A binder for this site on DinB, a damage-inducible protein from Mucilaginibacter, has a mixed surface to satisfy. Greasy helical side chains lie among acidic and amide groups, with a loop along one edge, so covering the nonpolar parts also means accommodating their polar neighbours.

Target sequence: MKDYFLKLLAYDYYANKLILQSIKEMGNPTEPIRLMSHTLGAQQVWLGRCVGDPNAQKGAIWPEWEPDDLYQINEENHQLWVNFLNRETDLNRKVSYVNSKGDSFSDTLSDILAHLVNHGTHHRAQIGQLLKTAELDKLPVTDYIFFIRNMHQSN

The starting binder, a 69-residue minibinder: QSAEEEAREVQTLAREYPKDPTFRFLFRLFEAAAERGNEEAMMIVLSLFISLVARRRRKGRRRRRRRRR

The predicted pose of the binder on its target:
């Protein structure tokens, strides 16, 4: 189970990196930058929840980061999640947290990991549509199966 | 050698990089854990912080060599 989620997180990092390259090619348009910042900010909020920070929701899920910082933030968020996940022994454990409205939740760590990857895919699709509407010549290939095929060739 | 010694290092690094998005995030996590007396969370966050600093120092040397106009 852990190795599968490490692979999913590696995919999410890889796909975000490709999208960030395309965003830069288009001159860092505002809405794609805002959506990517949200994606990366949410990764930090969720990690805070997983380490038991009662104020995780106070982290900015719509941060106003500089566009050039997003590459390093993406790589470092990935490194943090990999290091955290490697220390975990029970991916079925519950994570308790409170959202910004004050509602309490208890979610399984494996569901949170799946949510992170799904959340990244969701916003990359939104960004892709914005870039295509702005006439980006070709979108990067961010299909999960393409990432997997490349991993097998590297092995 | 101790959690106290490593916590002092974290505070020093947070002061050196006050606007860095990743260090601000990690420092906030460490403060929240410390406020609650959650030693396990403090050690997890400290481990993440130290690993990140080590990675940045390696990349910083390569970045300076490759960041030419």
């Amino acid at each position: 189970m852990k190795d599968y989620f490490l692979k999913l997180l590696a995919y999410d990092y890889y796909a975000n990196k490709l999208i960030l390259q395309s965003i830069k090619e288009m001159g860092n348009p505002t809405e794609p930058i805002r959506l990517m910042s949200h994606t990366l900010g949410a990764q930090q909020v969720w990690l805070g929840r997983c380490v038991g920070d009662p104020n995780a929701q106070k982290g900015a899920i719509w941060p106003e980061w500089e566009p050039d910082d997003l590459y390093q933030i993406n790589e470092e968020n990935h490194q943090l999640w990999v290091n955290f996940l490697n220390r975990e022994t029970d991916l079925n454990r519950k994570v308790s947290y409170v959202n910004s409205k004050g509602d309490s939740f208890s979610d399984t760590l494996s569901d949170i990991l799946a949510h992170l990857v799904n959340h990244g895919t969701h916003h990359r699709a939104q960004i892709g549509q914005l870039l295509k509407t702005a006439e980006l010549d070709k979108l990067p290939v961010t299909d999960y199966i393409f990432f997997i095929r490349n991993m097998h060739q590297s092995n | 050698q101790s959690a106290e010694e490593e916590a002092r290092e974290v505070q020093t690094l947070a002061r050196e990089y006050p606007k860095d998005p990743t260090f601000r995030f990690l420092f906030r996590l460490f403060e929240a854990a410390a406020e609650r007396g959650n030693e396990e969370a403090m050690m997890i966050v400290l481990s993440l912080f130290i690993s990140l600093v080590a990675r940045r120092r390696r990349k910083g040397r390569r970045r300076r060599r490759r960041r030419r106009r």

Every structure and ranking here comes from computation, and none from experiment. Each variant is compared with the parent sequence, the best design so far, and changes always refer to binder residues.

## Positions 21 and 48

What happens with P21M and L48E? P21 rests against the target's W65 and I73, and L48 against its L80, N83 and F84.

Result: The variant ranks far lower, with no reliable binding pose predicted. A charge beside the target's L80 and F84 may be costly, though losing the rigid proline could matter too.

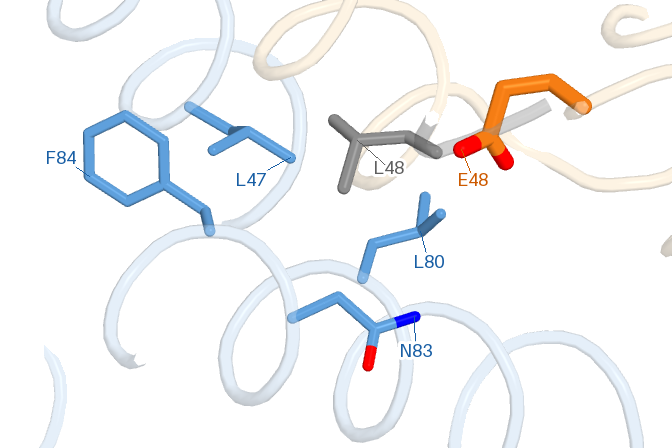
L48E overlaid on the parent's pose near L47, L80, N83 and F84, with the old side chain gray, the new one orange and target residues blue. The close-ups each come from a single predicted structure, whose polar contacts are dashed; the text follows the consensus of the predictions, so the two can differ.

## Positions 22, 25 and 55

How do T22K, F25L and R55N fare together? T22 hydrogen-bonds to the target's E76, F25 lies against its Q44, L47 and L80, and R55 forms a salt bridge with its E75.

Result: This combination ranks much lower and finds no convincing placement. Leucine may fill the aromatic ring's space poorly, but the changes cannot be separated.

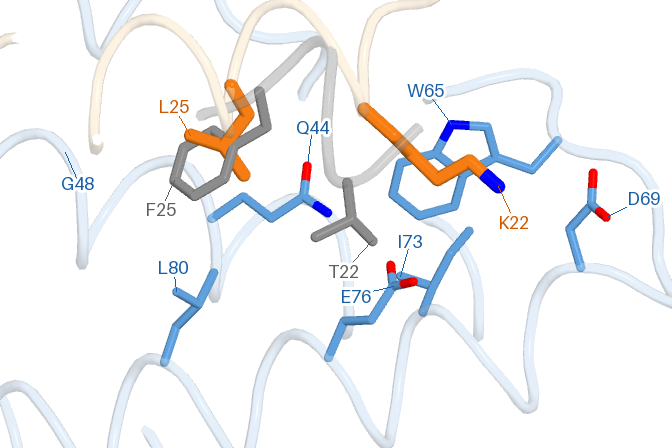
T22K and F25L with target residues Q44, G48, W65, D69, I73, E76 and L80.

## Positions 21, 25 and 48

What about P21I, F25S and L48H? Between them, the old residues cover the target's W65, I73, L47, L80 and F84.

Result: The ranking falls steeply, and the pose is uncertain. Serine's small polar side chain probably leaves much of the surface under F25 uncovered.

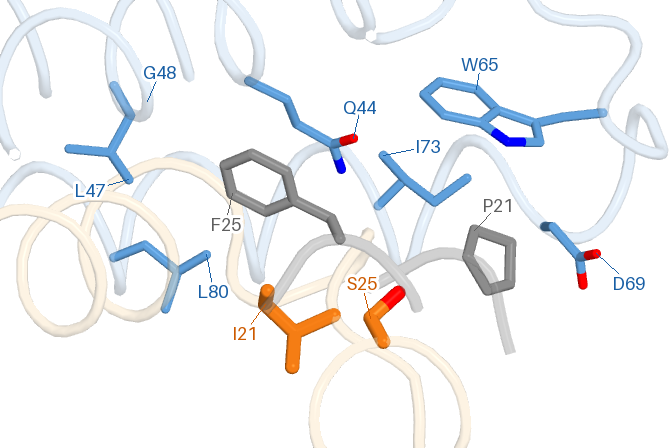
F25S and P21I on the parent's pose, near target residues Q44, L47, W65, I73 and L80.

## Positions 21, 28 and 63

Where do P21E, R28Y and R63G lead? P21 touches the target's W65 and I73, while R28 pairs with its D53 and hydrogen-bonds to its N55 backbone. R63 has no lasting contact.

Result: They rank lower. E21 keeps proline's partners and adds a hydrogen bond to W65, but Y28 only grazes the target's N55 and A56. Losing arginine's hold on the loop is a plausible cost.

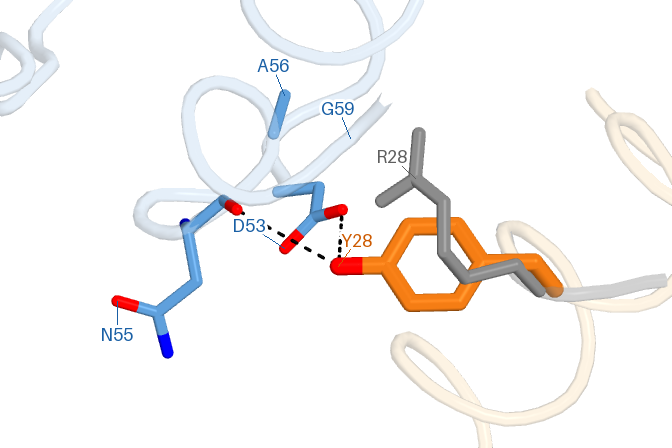
R28Y beside target residues D53, N55, A56 and G59.

## Positions 32 and 43

What do A32S and M43E do? A32 just reaches the target's D53, and M43 makes no consistent contact.

Result: The variant ranks higher and becomes the parent sequence. S32 hydrogen-bonds to D53, and E43 brushes the target's R87, while the binder's S51 loses its bond to the target's N83. A small hydroxyl suits an exposed carboxylate, which may explain the gain, although neither change is tested alone.

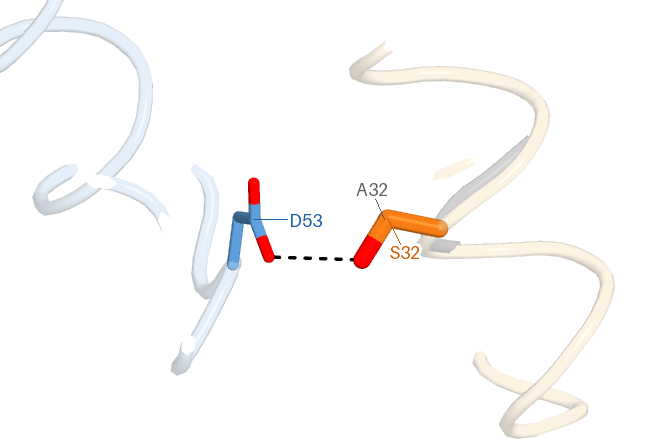
A32S next to the target's D53.

## Positions 25 and 29

How does the interface respond to F25Y and L29I? F25 contacts the target's Q44, L47 and L80, and L29 its G48, V51 and D53.

Result: It ranks far lower despite new hydrogen bonds, from Y25 to the target's Q44 and G48 backbone and from S32 to its N55. Y25 loses L47, and I29 keeps only D53. The polar gains apparently cannot repay the lost nonpolar packing.

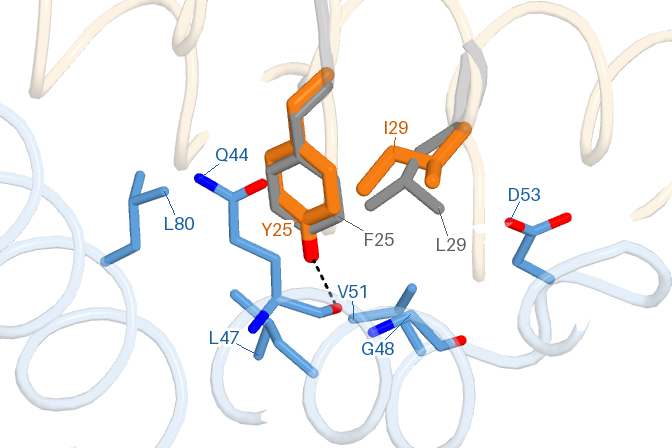
F25Y and L29I among target residues Q44, L47, G48, V51, D53 and L80.

## Positions 25 and 32

What follows from F25K and S32G? F25 covers the target's L47 and L80, and S32 donates a hydrogen bond to its D53.

Result: A large drop in rank, with no dependable pose. Lysine would bring charge to a greasy patch, and glycine both removes the hydroxyl and tends to loosen helices.

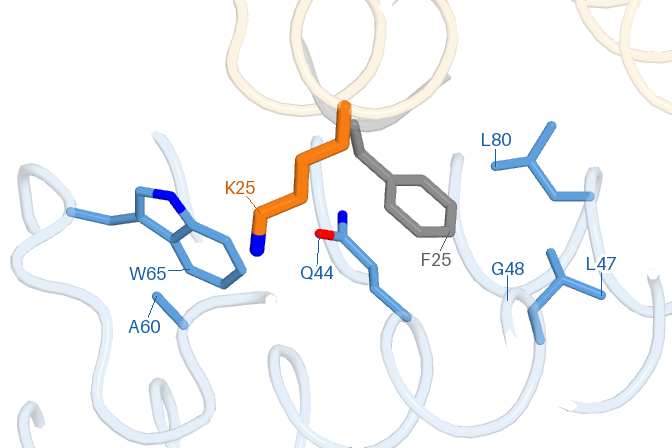
F25K on the parent's pose, near target residues Q44, L47, G48, A60, W65 and L80.

## Positions 22 and 55

How do T22N and R55L compare with the parent sequence? T22 bonds to the target's E76, while R55 pairs with its E75 and touches its Q79.

Result: The pair ranks lower. N22 hydrogen-bonds to the target's Q44 and E76 but no longer packs against E76, and L55 lies along E75, E76 and Q79 without a salt bridge. The binder's S47 switches its hydrogen bond from the target's R87 to N83. Position 22 may value packing over extra hydrogen bonds.

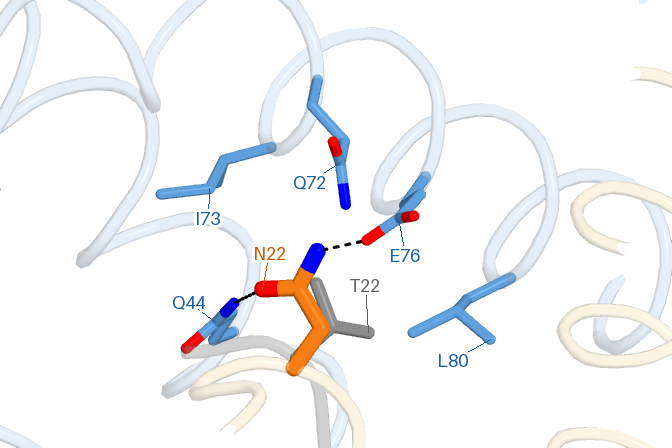
T22N with target residues Q44, Q72, I73, E76 and L80.

## Positions 25, 43 and 44

What is the effect of F25Q, E43I and I44W? F25 sits on the target's L47 and L80. E43 lightly touches its R87, and I44 its V51, F84 and R87.

Result: Much lower in rank, this variant has no trustworthy placement. Glutamine lacks a broad nonpolar face, and tryptophan may crowd position 44.

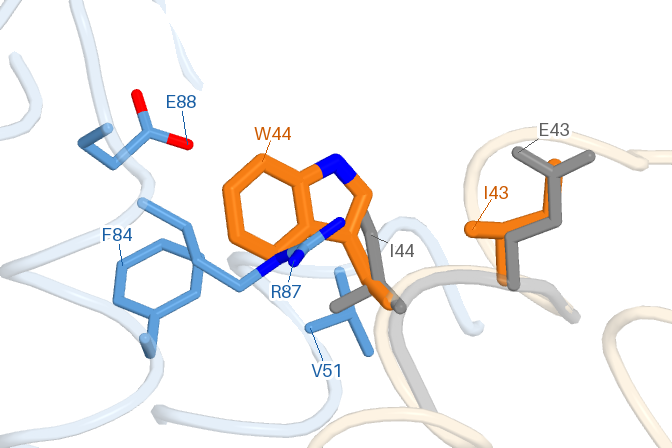
I44W and E43I near target residues V51, F84, R87 and E88.

## Positions 21, 25 and 26

What comes of P21F, F25W and L26F? P21 meets the target's W65 and I73, while F25 and L26 share its L80.

Result: The design ranks far lower, and its pose is unresolved. Enlarging several neighbouring side chains at once may overfill the space.

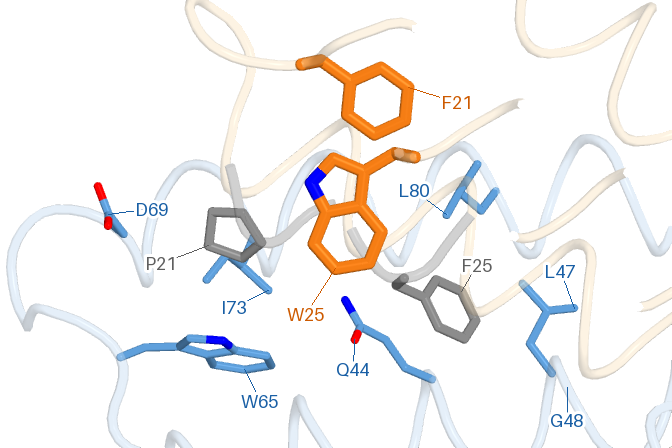
F25W and P21F on the parent's pose, near target residues Q44, L47, W65, I73 and L80.

## Positions 26 and 55

What do L26S and R55S bring? L26 leans on the target's L80, and R55 reaches its E75 and Q79.

Result: The rank drops sharply, and no clear pose emerges. Serine is probably too short to replace either contact.

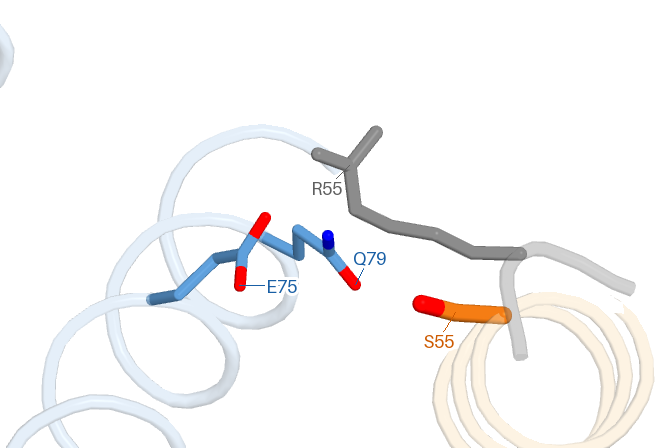
R55S beside the target's E75 and Q79.

## Positions 32 and 55

How about S32F with R55E? S32 hydrogen-bonds to the target's D53, and R55 pairs with its E75.

Result: The ranking is essentially unchanged, so the parent sequence stays. F32 packs against D53, E55 retains only the target's Q79, and the binder's R36 loses the target's P54. Neither the hydrogen bond nor the salt bridge appears indispensable, though the changes could offset each other.

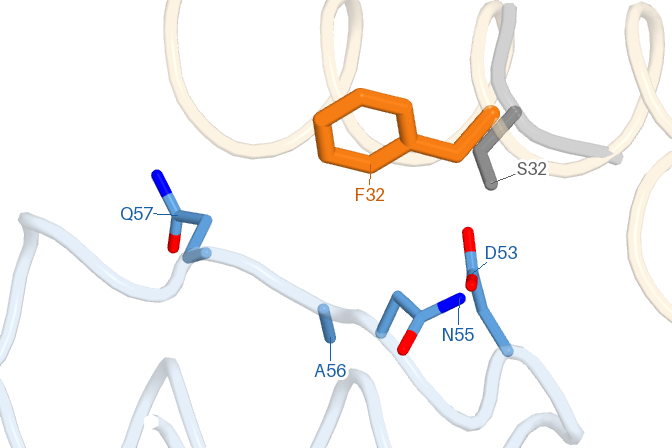
S32F with target residues D53, N55, A56 and Q57.

## Positions 25, 32 and 52

Where do F25T, S32Y and L52N land? F25 contacts the target's Q44, L47 and L80, S32 bonds to its D53, and L52 lies against its E76.

Result: Far lower, without a credible pose. Since a ring at 32 has just been tolerated, the smaller polar residues at 25 and 52 are likelier causes.

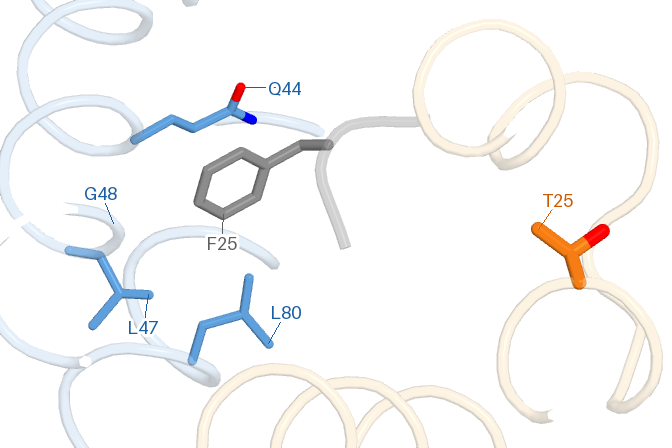
F25T on the parent's pose, near target residues Q44, L47, G48 and L80.

## Positions 26 and 52

What happens with L26D and L52F? L26 touches the target's L80, and L52 its E76.

Result: These rank much lower, and the placement is unreliable. Aspartate against a leucine would be costly to strip of water, while the ring's role is unclear.

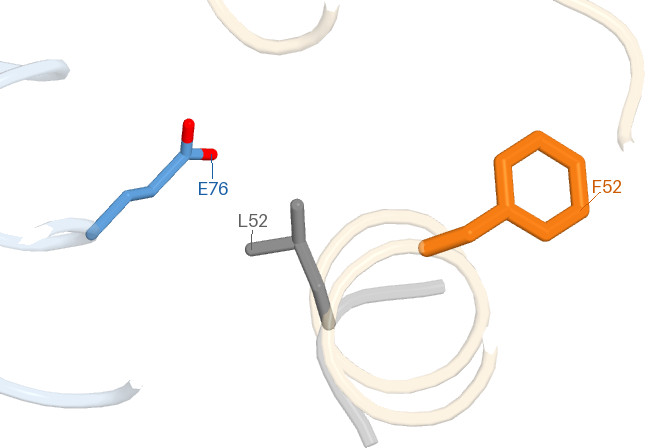
L52F on the parent's pose, beside the target's E76.

## Positions 45, 48 and 56

How do V45I, L48F and R56A fare? V45 grazes the target's V51, L48 covers its L80, N83 and F84, and R56 forms a salt bridge with its E76.

Result: The variant ranks about level and is not kept. F48 extends to the target's L47 and V51, but I45 and A56 make no lasting contact. Among other shifts, the binder's D20 bonds to the target's Q72, and F25 loses L80. Gains and losses may cancel.

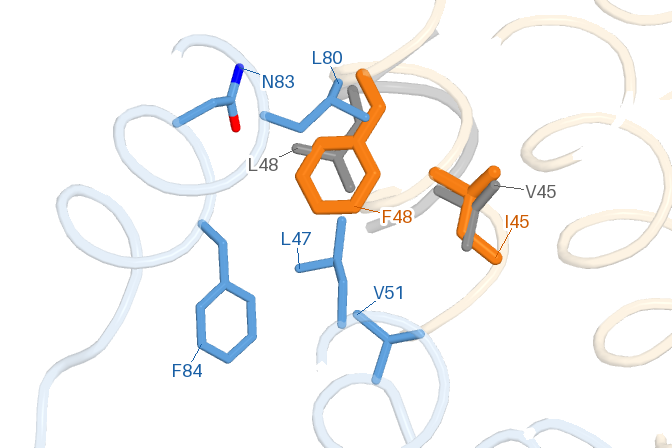
L48F and V45I among target residues L47, V51, L80, N83 and F84.

## Positions 29 and 56

What do L29G and R56P do? L29 lies over the target's G48, V51 and D53, and R56 pairs with its E76.

Result: The rank falls a long way, with no settled pose. Both changes remove contacts, and glycine and proline could each disrupt their helix.

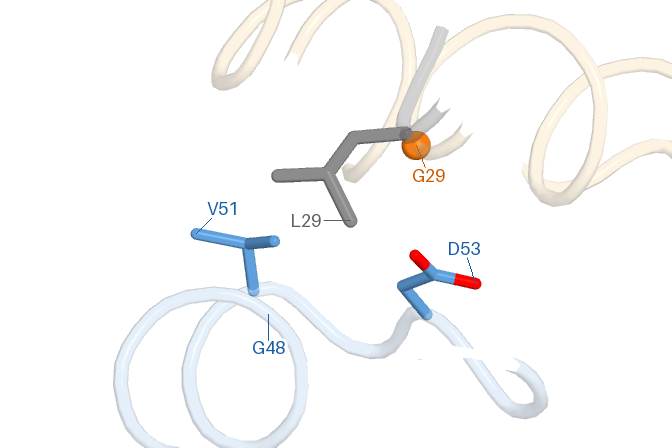
L29G near target residues G48, V51 and D53.

## Positions 25, 44 and 59

What follows from F25E, I44W and K59R? F25 covers the target's L47 and L80, I44 skims its V51, F84 and R87, and K59 pairs with its E75.

Result: This set ranks far lower and cannot be placed reliably. K59R preserves charge, so suspicion falls on an acid at 25 or bulk at 44.

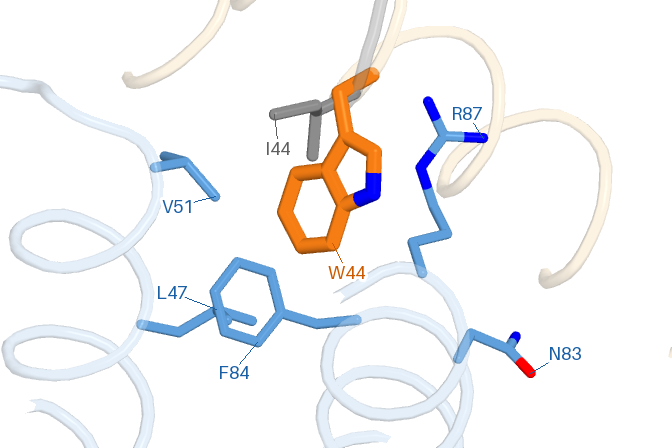
I44W on the parent's pose, near target residues L47, V51, N83, F84 and R87.

## Positions 22, 48 and 55

What comes of T22V, L48Q and R55L? T22 bonds to the target's E76, L48 rests on its L80, N83 and F84, and R55 pairs with its E75.

Result: The variant ranks higher and takes over as the parent sequence. V22 packs against the target's I73 and E76, and L55 against E75. Q48 gives up F84 but hydrogen-bonds to N83 and the L80 backbone while still packing against both. The binder's S51 regains N83, I44 settles on R87 and L52 reaches Q79, though L29 loses G48 and S47 loses R87.

R55L also appeared in a lower-ranking variant, so valine's packing and glutamine's neutral amide are the likelier contributors, but neither is isolated.

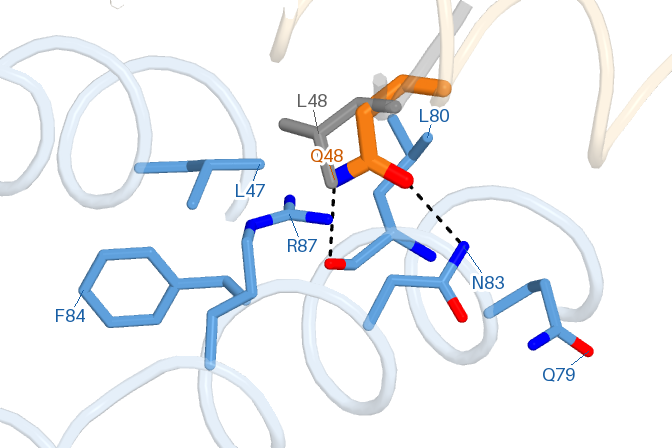
L48Q with target residues L47, Q79, L80, N83, F84 and R87.

## Positions 21 and 55

How do P21L and L55I perform? P21 touches the target's W65 and I73, and L55 its E75.

Result: They rank far lower, with the pose in doubt. Both remain nonpolar, so the contacts offer little explanation. Proline's shape near the start of its helix may matter.

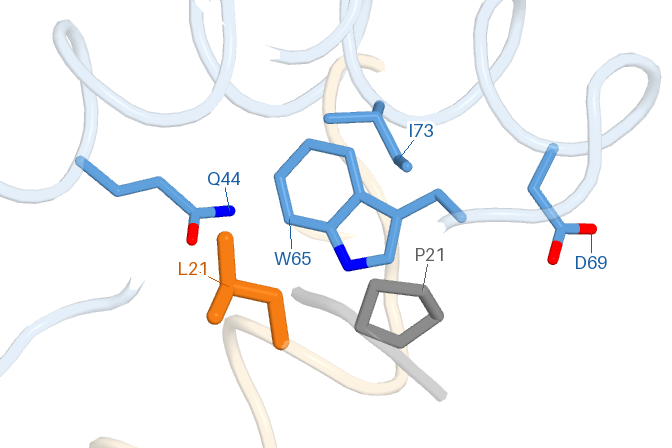
P21L on the parent's pose, near target residues Q44, W65, D69 and I73.

## What the predictions favor

The best design carries T22V, A32S, M43E, L48Q and R55L. It ranks higher than the start, and its interface is confidently predicted.

Final sequence: QSAEEEAREVQTLAREYPKDPVFRFLFRLFESAAERGNEEAMEIVLSQFISLVALRRRKGRRRRRRRRR

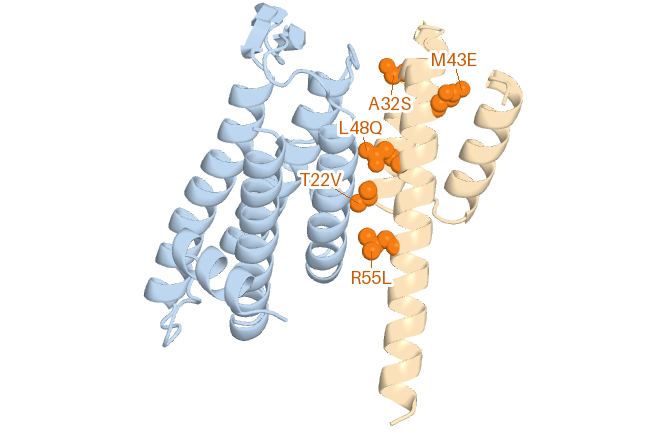
The final complex, with the target pale blue, the binder pale orange and changed side chains as orange spheres.

The predictions favor a closely fitted nonpolar center: the binder's F25 on the target's Q44, L47 and L80, supported by L26 on L80, L29 on V51, and P21 and V22 around I73. Every variant that replaces P21, F25, L26, L29 or L52 ranks lower, although always with other changes present.

Around that center, the favored design uses neutral hydrogen-bonding groups, with S32 meeting the target's D53, and Q48 and S51 meeting its N83. L52 and L55 lie along the target's E75, E76 and Q79, where R56 and K59 add salt bridges. Positions 32, 48 and 55 seem to allow some variety.

The changes to avoid, by these predictions, are charged or small polar residues at 25 and 26, added bulk at 21, 25 or 44, glycine or proline within the contacting helices, and hydrogen bonds gained at the expense of central packing.